# Fitting a minibinder to the basic face of an RNase P protein

A surface crowded with arginine and lysine poses an awkward chemical problem. Its charges sit on long, flexible, well-solvated side chains, and a binder must accommodate them along with the aromatic rings and polar groups in between. The target here, the ribonuclease P protein component from Acidobacteriota, presented such a surface to a 76-residue helical minibinder.

Target sequence: MSLPGVGGRDGNASERSPFPPRLRLTSRRQYQAVYKNGRRTGTMSFTMFGLPNDQGGPRLGITVTRKVGNAVRRNRIKRLFREIFRQNLHQFDAALDLVINAHRGIDTDQFRALESEFLITFRRLARGTRN

Starting binder: MSEFEEEIEKLLNAKSPDEFIDRAEDLVEKFLKEKYGLDTEDNEEAAQELMYELMRNVSEDDGDDELVEKILEILA

All structures and binding outcomes here were computed, not measured. Each design was made from the best one so far, the parent, and the changed residues always belonged to the binder.

## The contact faces of helices 2 and 3

The first design combined Asp18Glu in helix 2 with Arg56Ala in helix 3. Asp18 had formed a salt bridge with target Lys78, while Arg56 lay against target Tyr35 and Lys36, near the like charge of Arg40. Compared with the parent, the pair produced about equivalent predicted binding and was not kept. Glu18 preserved the bridge and Ala56 the packing, suggesting that neither original side chain was essential.

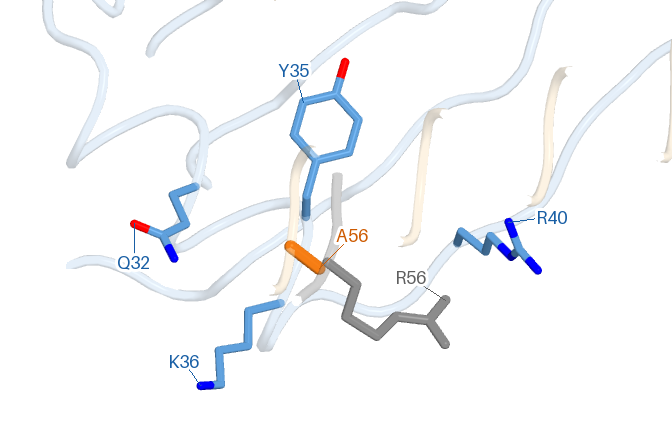
Arg56Ala beside target Gln32, Tyr35, Lys36 and Arg40, with the old side chain gray, the new one orange and target residues blue. The close-ups each come from a single predicted structure, whose polar contacts are dashed; some don't hold up in repeat predictions, and the text doesn't count them.

Asp18Leu, Phe20Ile and Glu25Asp altered helix 2, where Asp18 had paired with target Lys78, Phe20 rested on target Arg28 and Glu25 hydrogen-bonded to target Thr65. This sequence was predicted to bind far more loosely. It could not be placed reliably on the target, so lost charge pairing and shortened reach were only possible explanations.

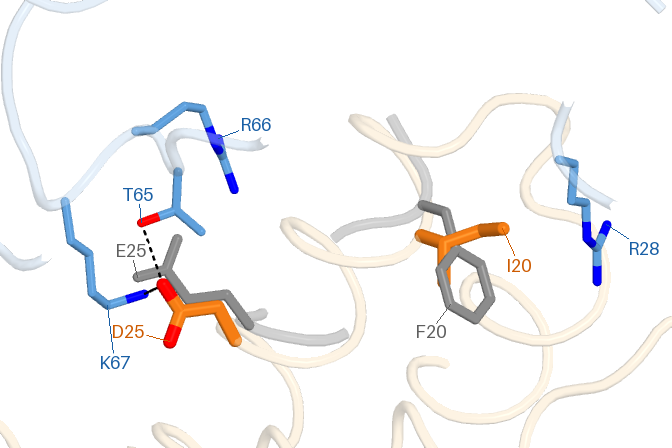
Glu25Asp and Phe20Ile with target Arg28, Thr65, Arg66 and Lys67.

Val58Ala trimmed a helix 3 residue that had made a backbone hydrogen bond with target Gln32. Modelled in the complex, the variant seemed a far stronger binder and became the parent. Ala58 only grazed Gln32, but binder Leu12, Gln48 and Ser59 gained contacts with target Arg28, His103 and Lys36, respectively, while some contacts near the helix end disappeared. Alanine, smaller and more comfortable in a helix than valine, may have let the binder settle differently.

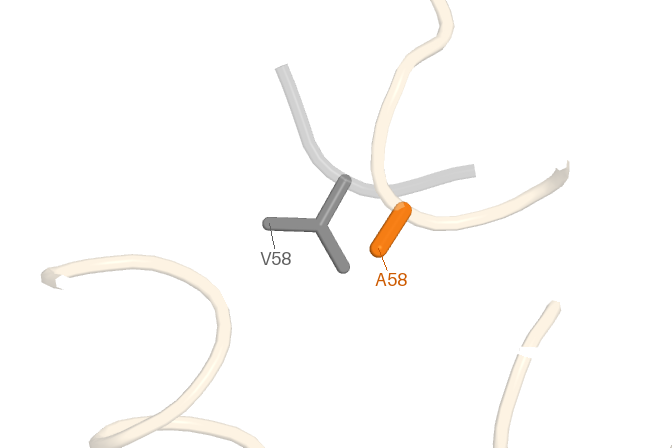
Val58Ala, with no target residue near enough to be drawn.

Next came Leu12Val, Asp18Ala and Ile21Trp. Leu12 had made a backbone hydrogen bond to target Arg28, Asp18 engaged target Val64 and Lys78, and Ile21 covered target Thr63, Thr65 and Asn101. Together the changes produced far looser predicted binding than the parent's. Trp21 covered the same patch, but Val12 and Ala18 held no lasting contacts. Either those losses or the indole's bulk could have been responsible.

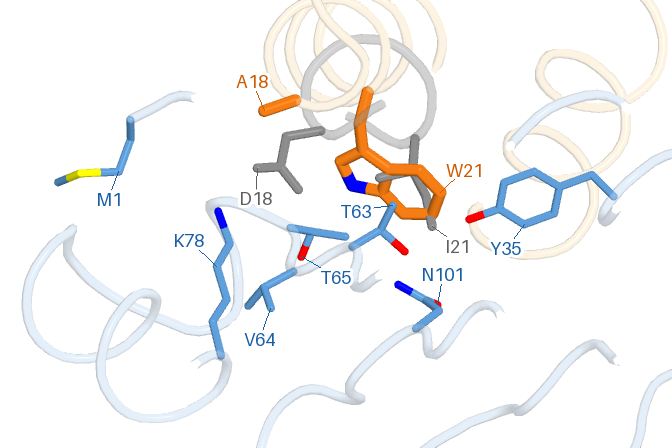
Ile21Trp and Asp18Ala with target Thr63, Val64, Thr65, Lys78 and Asn101.

Glu25Asn, Ser59Val and Glu60Trp involved separate patches: Glu25 had touched target Thr65 and Lys67, Ser59 target Gln32 and Lys36, and Glu60 that same Lys36. The resulting sequence was computed to bind much more loosely. No dependable arrangement of the complex emerged, although removing acids opposite lysines was a plausible cost.

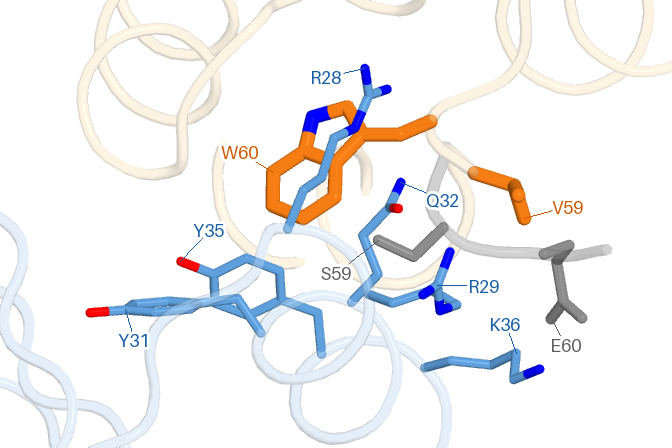
Glu60Trp and Ser59Val, laid onto the parent's pose, near target Arg28, Gln32, Tyr35 and Lys36.

Phe20Met alone replaced a ring that had leaned on target Tyr35. The modelled variant appeared to be a weaker binder. Methionine retained that contact and also reached target Arg28 and Gln32, so the contacts did not explain the decline. Perhaps the rigid ring supported the interface better than a flexible chain.

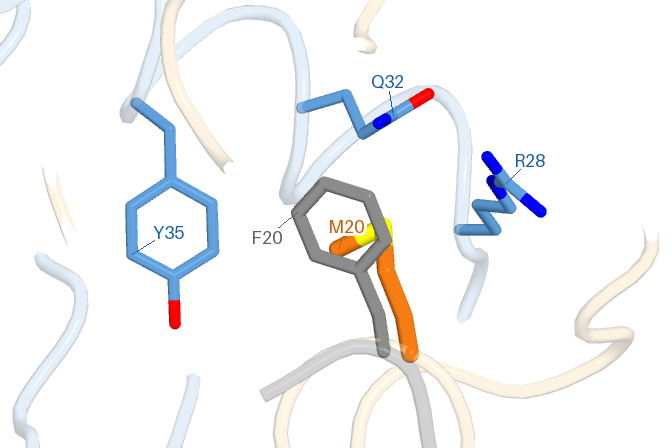
Phe20Met with target Arg28, Gln32 and Tyr35.

Glu29Lys and Glu60Lys reversed charges where Glu29 had bridged to target Lys67 and Glu60 had lain against target Lys36. Relative to the parent, they produced looser predicted binding. Lys29 found no stable partner and Lys60 merely brushed target Arg28 and Gln32, consistent with positive charge being unwelcome beside these basic residues.

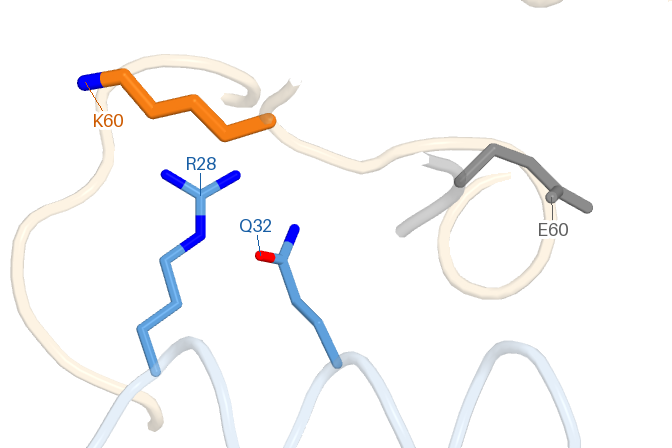
Glu60Lys near target Arg28 and Gln32, with the parent laid onto the new pose.

## The target's strands and their flanking loops

Asp22His, Tyr52Leu and Ser59Asp came together. Asp22 had paired with target Arg66, and Ser59 touched target Gln32 and Lys36. Tyr52 had lain across target Arg40, Thr47 and Phe49, hydrogen-bonding to Thr47 and Asn101. This sequence was predicted to bind far more loosely. His22 lacked the salt bridge, Asp59 kept only Gln32, and Leu52 touched target Tyr35 and Phe49 without hydrogen bonds. The polar losses probably mattered, though their shares could not be separated.

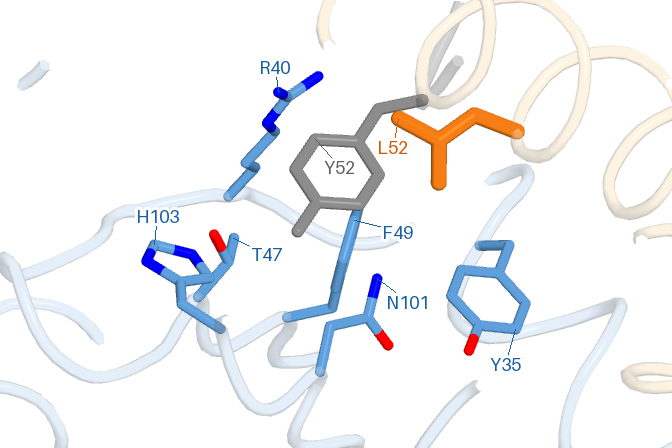
Tyr52Leu among target Tyr35, Arg40, Thr47, Phe49 and Asn101.

Gln48Tyr and Glu53Asp both lay in helix 3, where Gln48 had hydrogen-bonded to target His103 and Glu53 had no regular partner. In the modelled complex this variant seemed a stronger binder, and both changes were carried forward. Tyr48 rested against His103 and hydrogen-bonded to the backbone of target Arg104, whose side chain gained a salt bridge from binder Glu41. Asp53, although shorter than glutamate, paired with target Arg40. Either change could have supplied the gain.

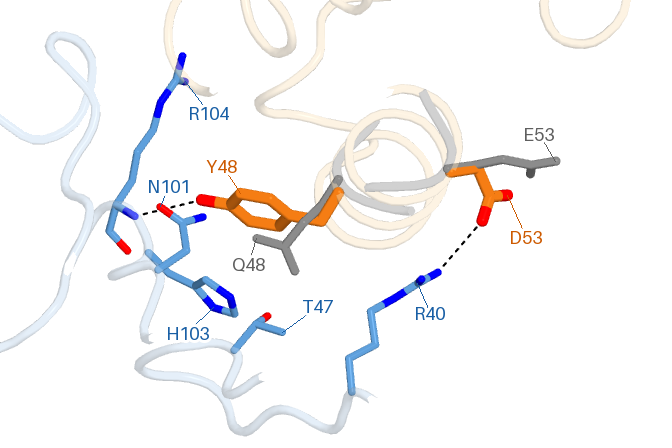
Gln48Tyr and Glu53Asp with target Arg40, His103 and Arg104.

Asp22Trp replaced the acid paired with target Arg66, while Thr40Lys altered a loop residue without lasting target contact. Against the new parent, they produced much looser computed binding. Trp22 still touched target Thr65 and Arg66, and Lys40 remained unengaged. As with histidine at this position, packing apparently could not replace the salt bridge, though the added lysine may also have hurt.

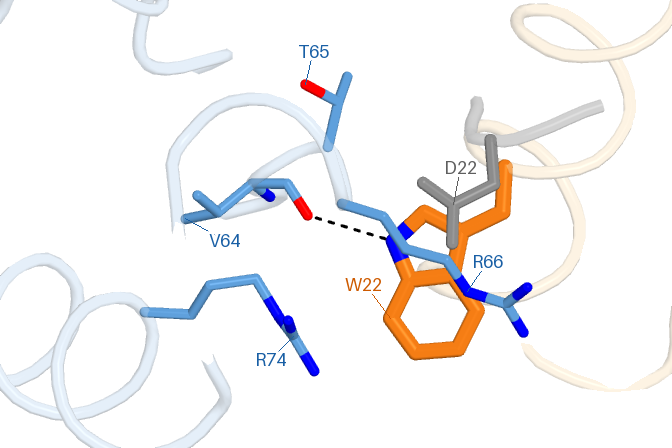
Asp22Trp with target Val64, Thr65, Arg66 and Arg74.

Ile21Lys and Ser59Thr followed. Ile21 had sat on target Thr63, Thr65 and Asn101, and Ser59 against target Gln32 and Lys36. The sequence containing both was predicted to bind far more loosely, and its position on the target was uncertain. Burying a charge on that neutral patch would probably be costly, as might branching at binder position 59.

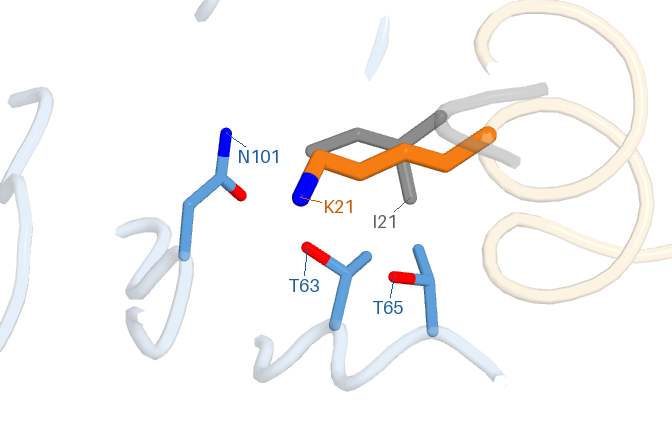
Ile21Lys with target Thr63, Thr65 and Asn101.

Another design joined Ala14Leu, Tyr52Lys and Ser59Pro. Ala14 had skimmed target Arg28, Tyr52 occupied the target's strands around Thr47 and Phe49, and Ser59 met target Gln32 and Lys36. Modelled with the target, it seemed a far weaker binder. Without a trustworthy pose the cause remained open, but lysine beside target Arg40 and proline in a helix were both chemically suspect.

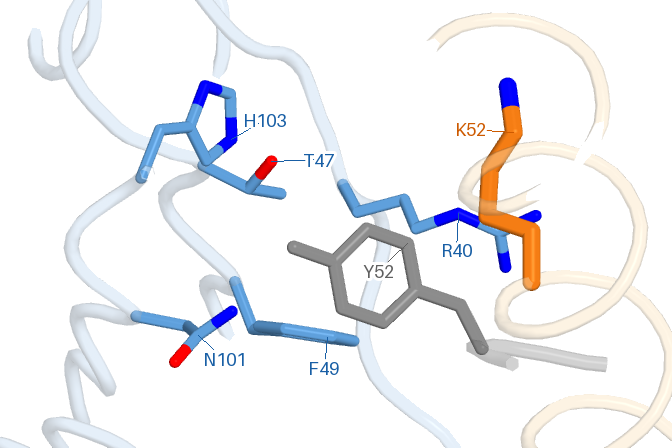
Tyr52Lys, laid onto the parent's pose, with target Arg40, Thr47, Phe49 and Asn101.

Asp18Glu was then tried alone, lengthening the acid that had engaged target Lys78 and the backbone of target Val64. It produced essentially equivalent predicted binding, and the parent stayed. Both interactions survived, suggesting room for an extra methylene as long as the carboxylate remained.

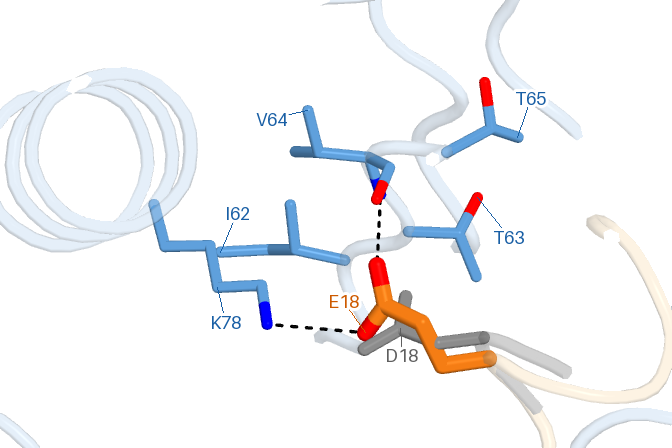
Asp18Glu with target Ile62, Thr63, Val64, Thr65 and Lys78.

Ile21Met, Glu49Asp and Glu60Ala changed, respectively, the residue covering target Thr63, Thr65 and Asn101, a salt-bridge partner of target Arg40, and a neighbor of target Lys36. This sequence was computed to bind much more loosely. Met21 kept the patch and reached target Tyr35, Asp49 kept its bridge, and Ala60 lost touch with Lys36. Binder Asp61 also switched from target Lys36 to Arg29. The altered loop contacts or methionine's flexibility may have been to blame.

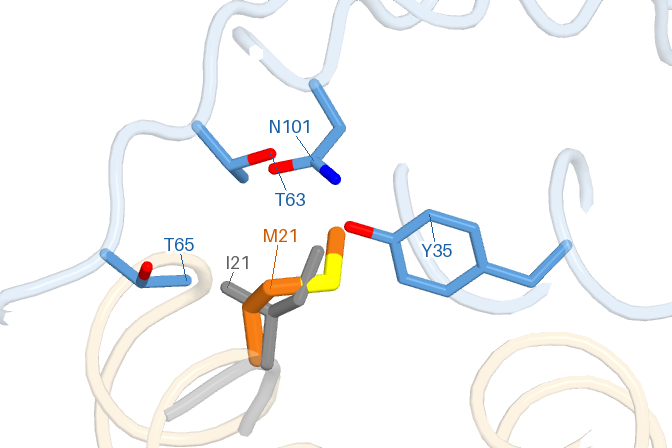
Ile21Met with target Tyr35, Thr63, Thr65 and Asn101.

Leu12His, Ile21His and Glu49Trp put rings where the old residues had contacted target Arg28, the target's Thr63 patch and target Arg40, respectively. The modelled variant looked a far weaker binder. His12 retained the backbone bond and His21 added a hydrogen bond to Thr63, but Trp49 scarcely met Arg40, and binder Tyr52 lost its bond to target Asn101. A new hydrogen bond apparently did not compensate for a disturbed fit nearby.

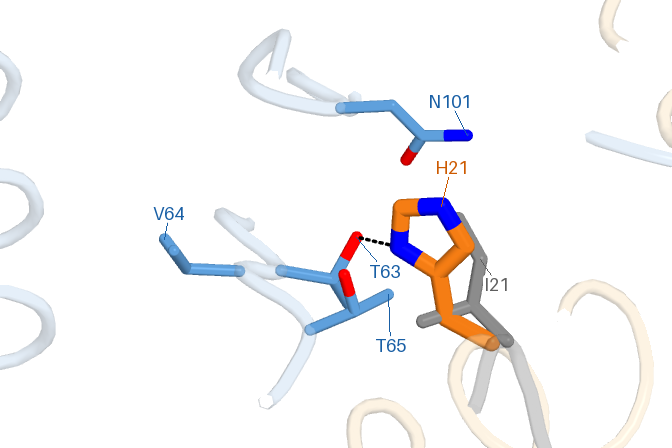
Ile21His with target Thr63, Val64, Thr65 and Asn101.

## Around the salt bridges

Glu49Asn by itself removed a charge paired with target Arg40. Compared with the parent, it produced about the same predicted binding and was not adopted. Asn49 hardly reached the arginine, so this bridge seemed dispensable, perhaps because binder Asp53 also served it.

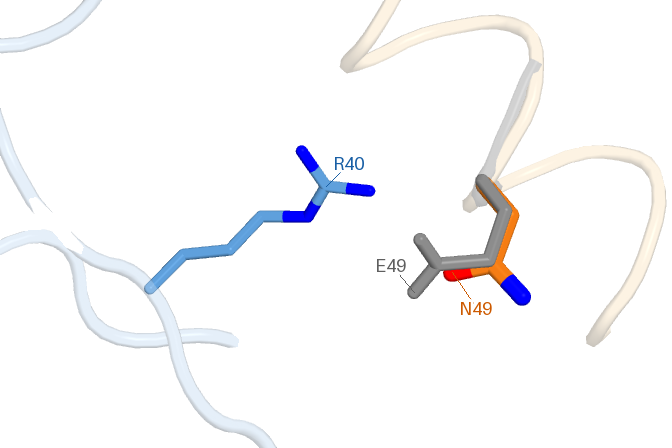
Glu49Asn beside target Arg40.

Asp18Glu returned with Asn57Val in helix 3 and Ile71Leu in helix 4. Of the old residues, only Asp18 had consistently touched the target, at Val64 and Lys78. The sequence containing all three was predicted to bind more tightly and became the parent. Glu18 kept those partners and binder Pro17 gained contact with target Arg28, while Val57 and Leu71 stayed off the interface. Since Asp18Glu alone had been neutral, the gain probably involved one or both of the others, perhaps through the binder's own packing.

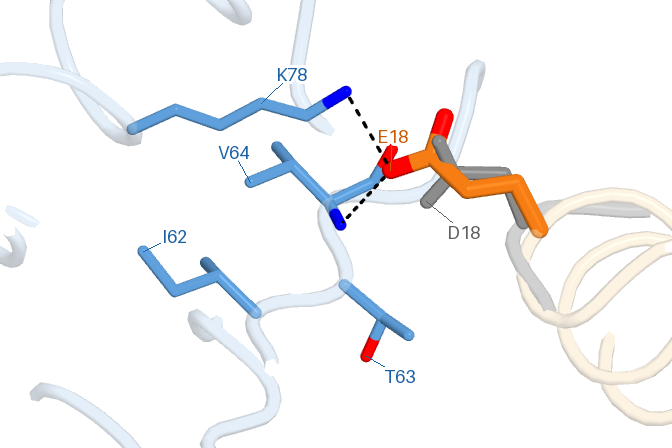
Asp18Glu with target Ile62, Thr63, Val64 and Lys78.

Glu49Asn was repeated on this parent, where Glu49 still paired with target Arg40. Modelled in the complex, the variant seemed no different as a binder, and glutamate was retained. Asn49 again made only glancing contact, reinforcing the inference that this bridge added little.

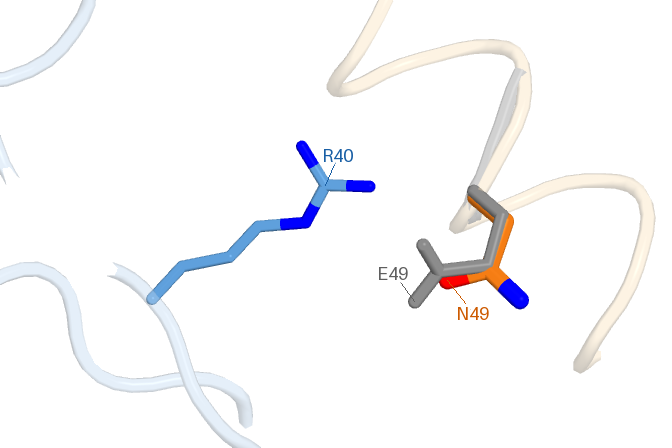
Glu49Asn and target Arg40 in close-up.

Asp26Glu, Tyr48Gln and Arg56Met were combined. Asp26 had grazed target Lys67, Tyr48 engaged target His103 and Arg104, and Arg56 lay along target Tyr35 and Lys36. The changes produced far looser predicted binding than the parent's. Glu26 gained a bridge to target Arg66, but binder Arg23 now sat near that like charge. Gln48 kept His103 while losing the Arg104 backbone, and Met56 made little contact. Because alanine had earlier been tolerated at binder position 56, losing Tyr48 was a likelier cause, though it was not isolated.

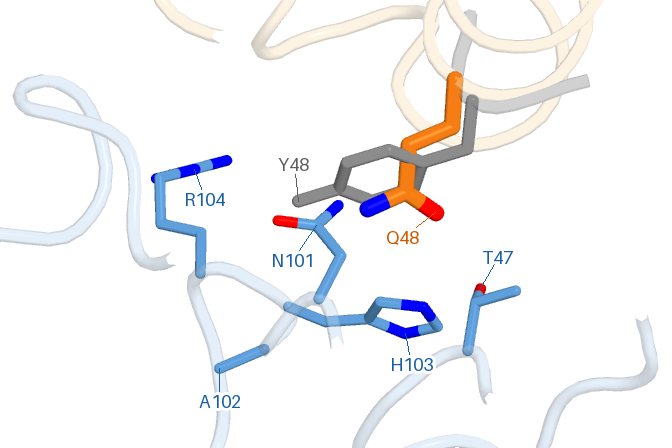
Tyr48Gln with target Thr47, Asn101, Ala102, His103 and Arg104.

## The interface as a whole

The best design overall carried Asp18Glu, Gln48Tyr, Glu53Asp, Asn57Val, Val58Ala and Ile71Leu. It was predicted to bind far more tightly than the starting binder, with a confidently modelled interface.

Final binder: MSEFEEEIEKLLNAKSPEEFIDRAEDLVEKFLKEKYGLDTEDNEEAAYELMYDLMRVASEDDGDDELVEKLLEILA

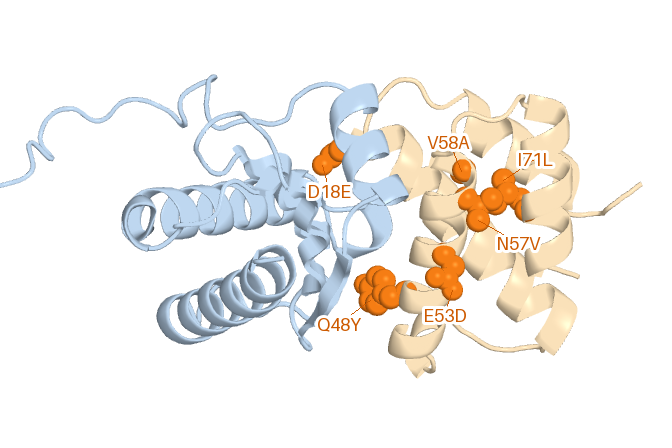
The final complex, with the target pale blue, the binder pale orange and side chains that differ from the start as orange spheres.

On binder helix 2, the predictions favored acids around a compact hydrophobic center. Either Asp or Glu served at position 18 opposite target Lys78, with Asp22 facing target Arg66, and Glu25 and Glu29 near target Lys67. Among them, binder Phe20 outperformed methionine against target Tyr35, and binder Ile21 covered the target's Thr63 patch. Every design replacing Ile21 fared far worse, although each carried other changes too.

On binder helix 3, they favored Tyr52 for combined packing and hydrogen bonding on the target's strands, and Tyr48 together with Asp53 for target His103, Arg104 and Arg40. The clearest single preference was a small alanine at binder position 58. Binder Val57 and Leu71 accompanied a gain without steady target contact, while the charge of binder Glu49 was optional with Asp53 present.

The predictions disfavored designs that added lysine opposite this basic face, removed the acids at binder positions 18 or 22, or replaced binder Ser59 or Glu60, though these warnings all came from combined changes. Overall they favored well-placed carboxylates around closely fitting aromatic and aliphatic side chains, and an extra contact did not by itself mean tighter predicted binding.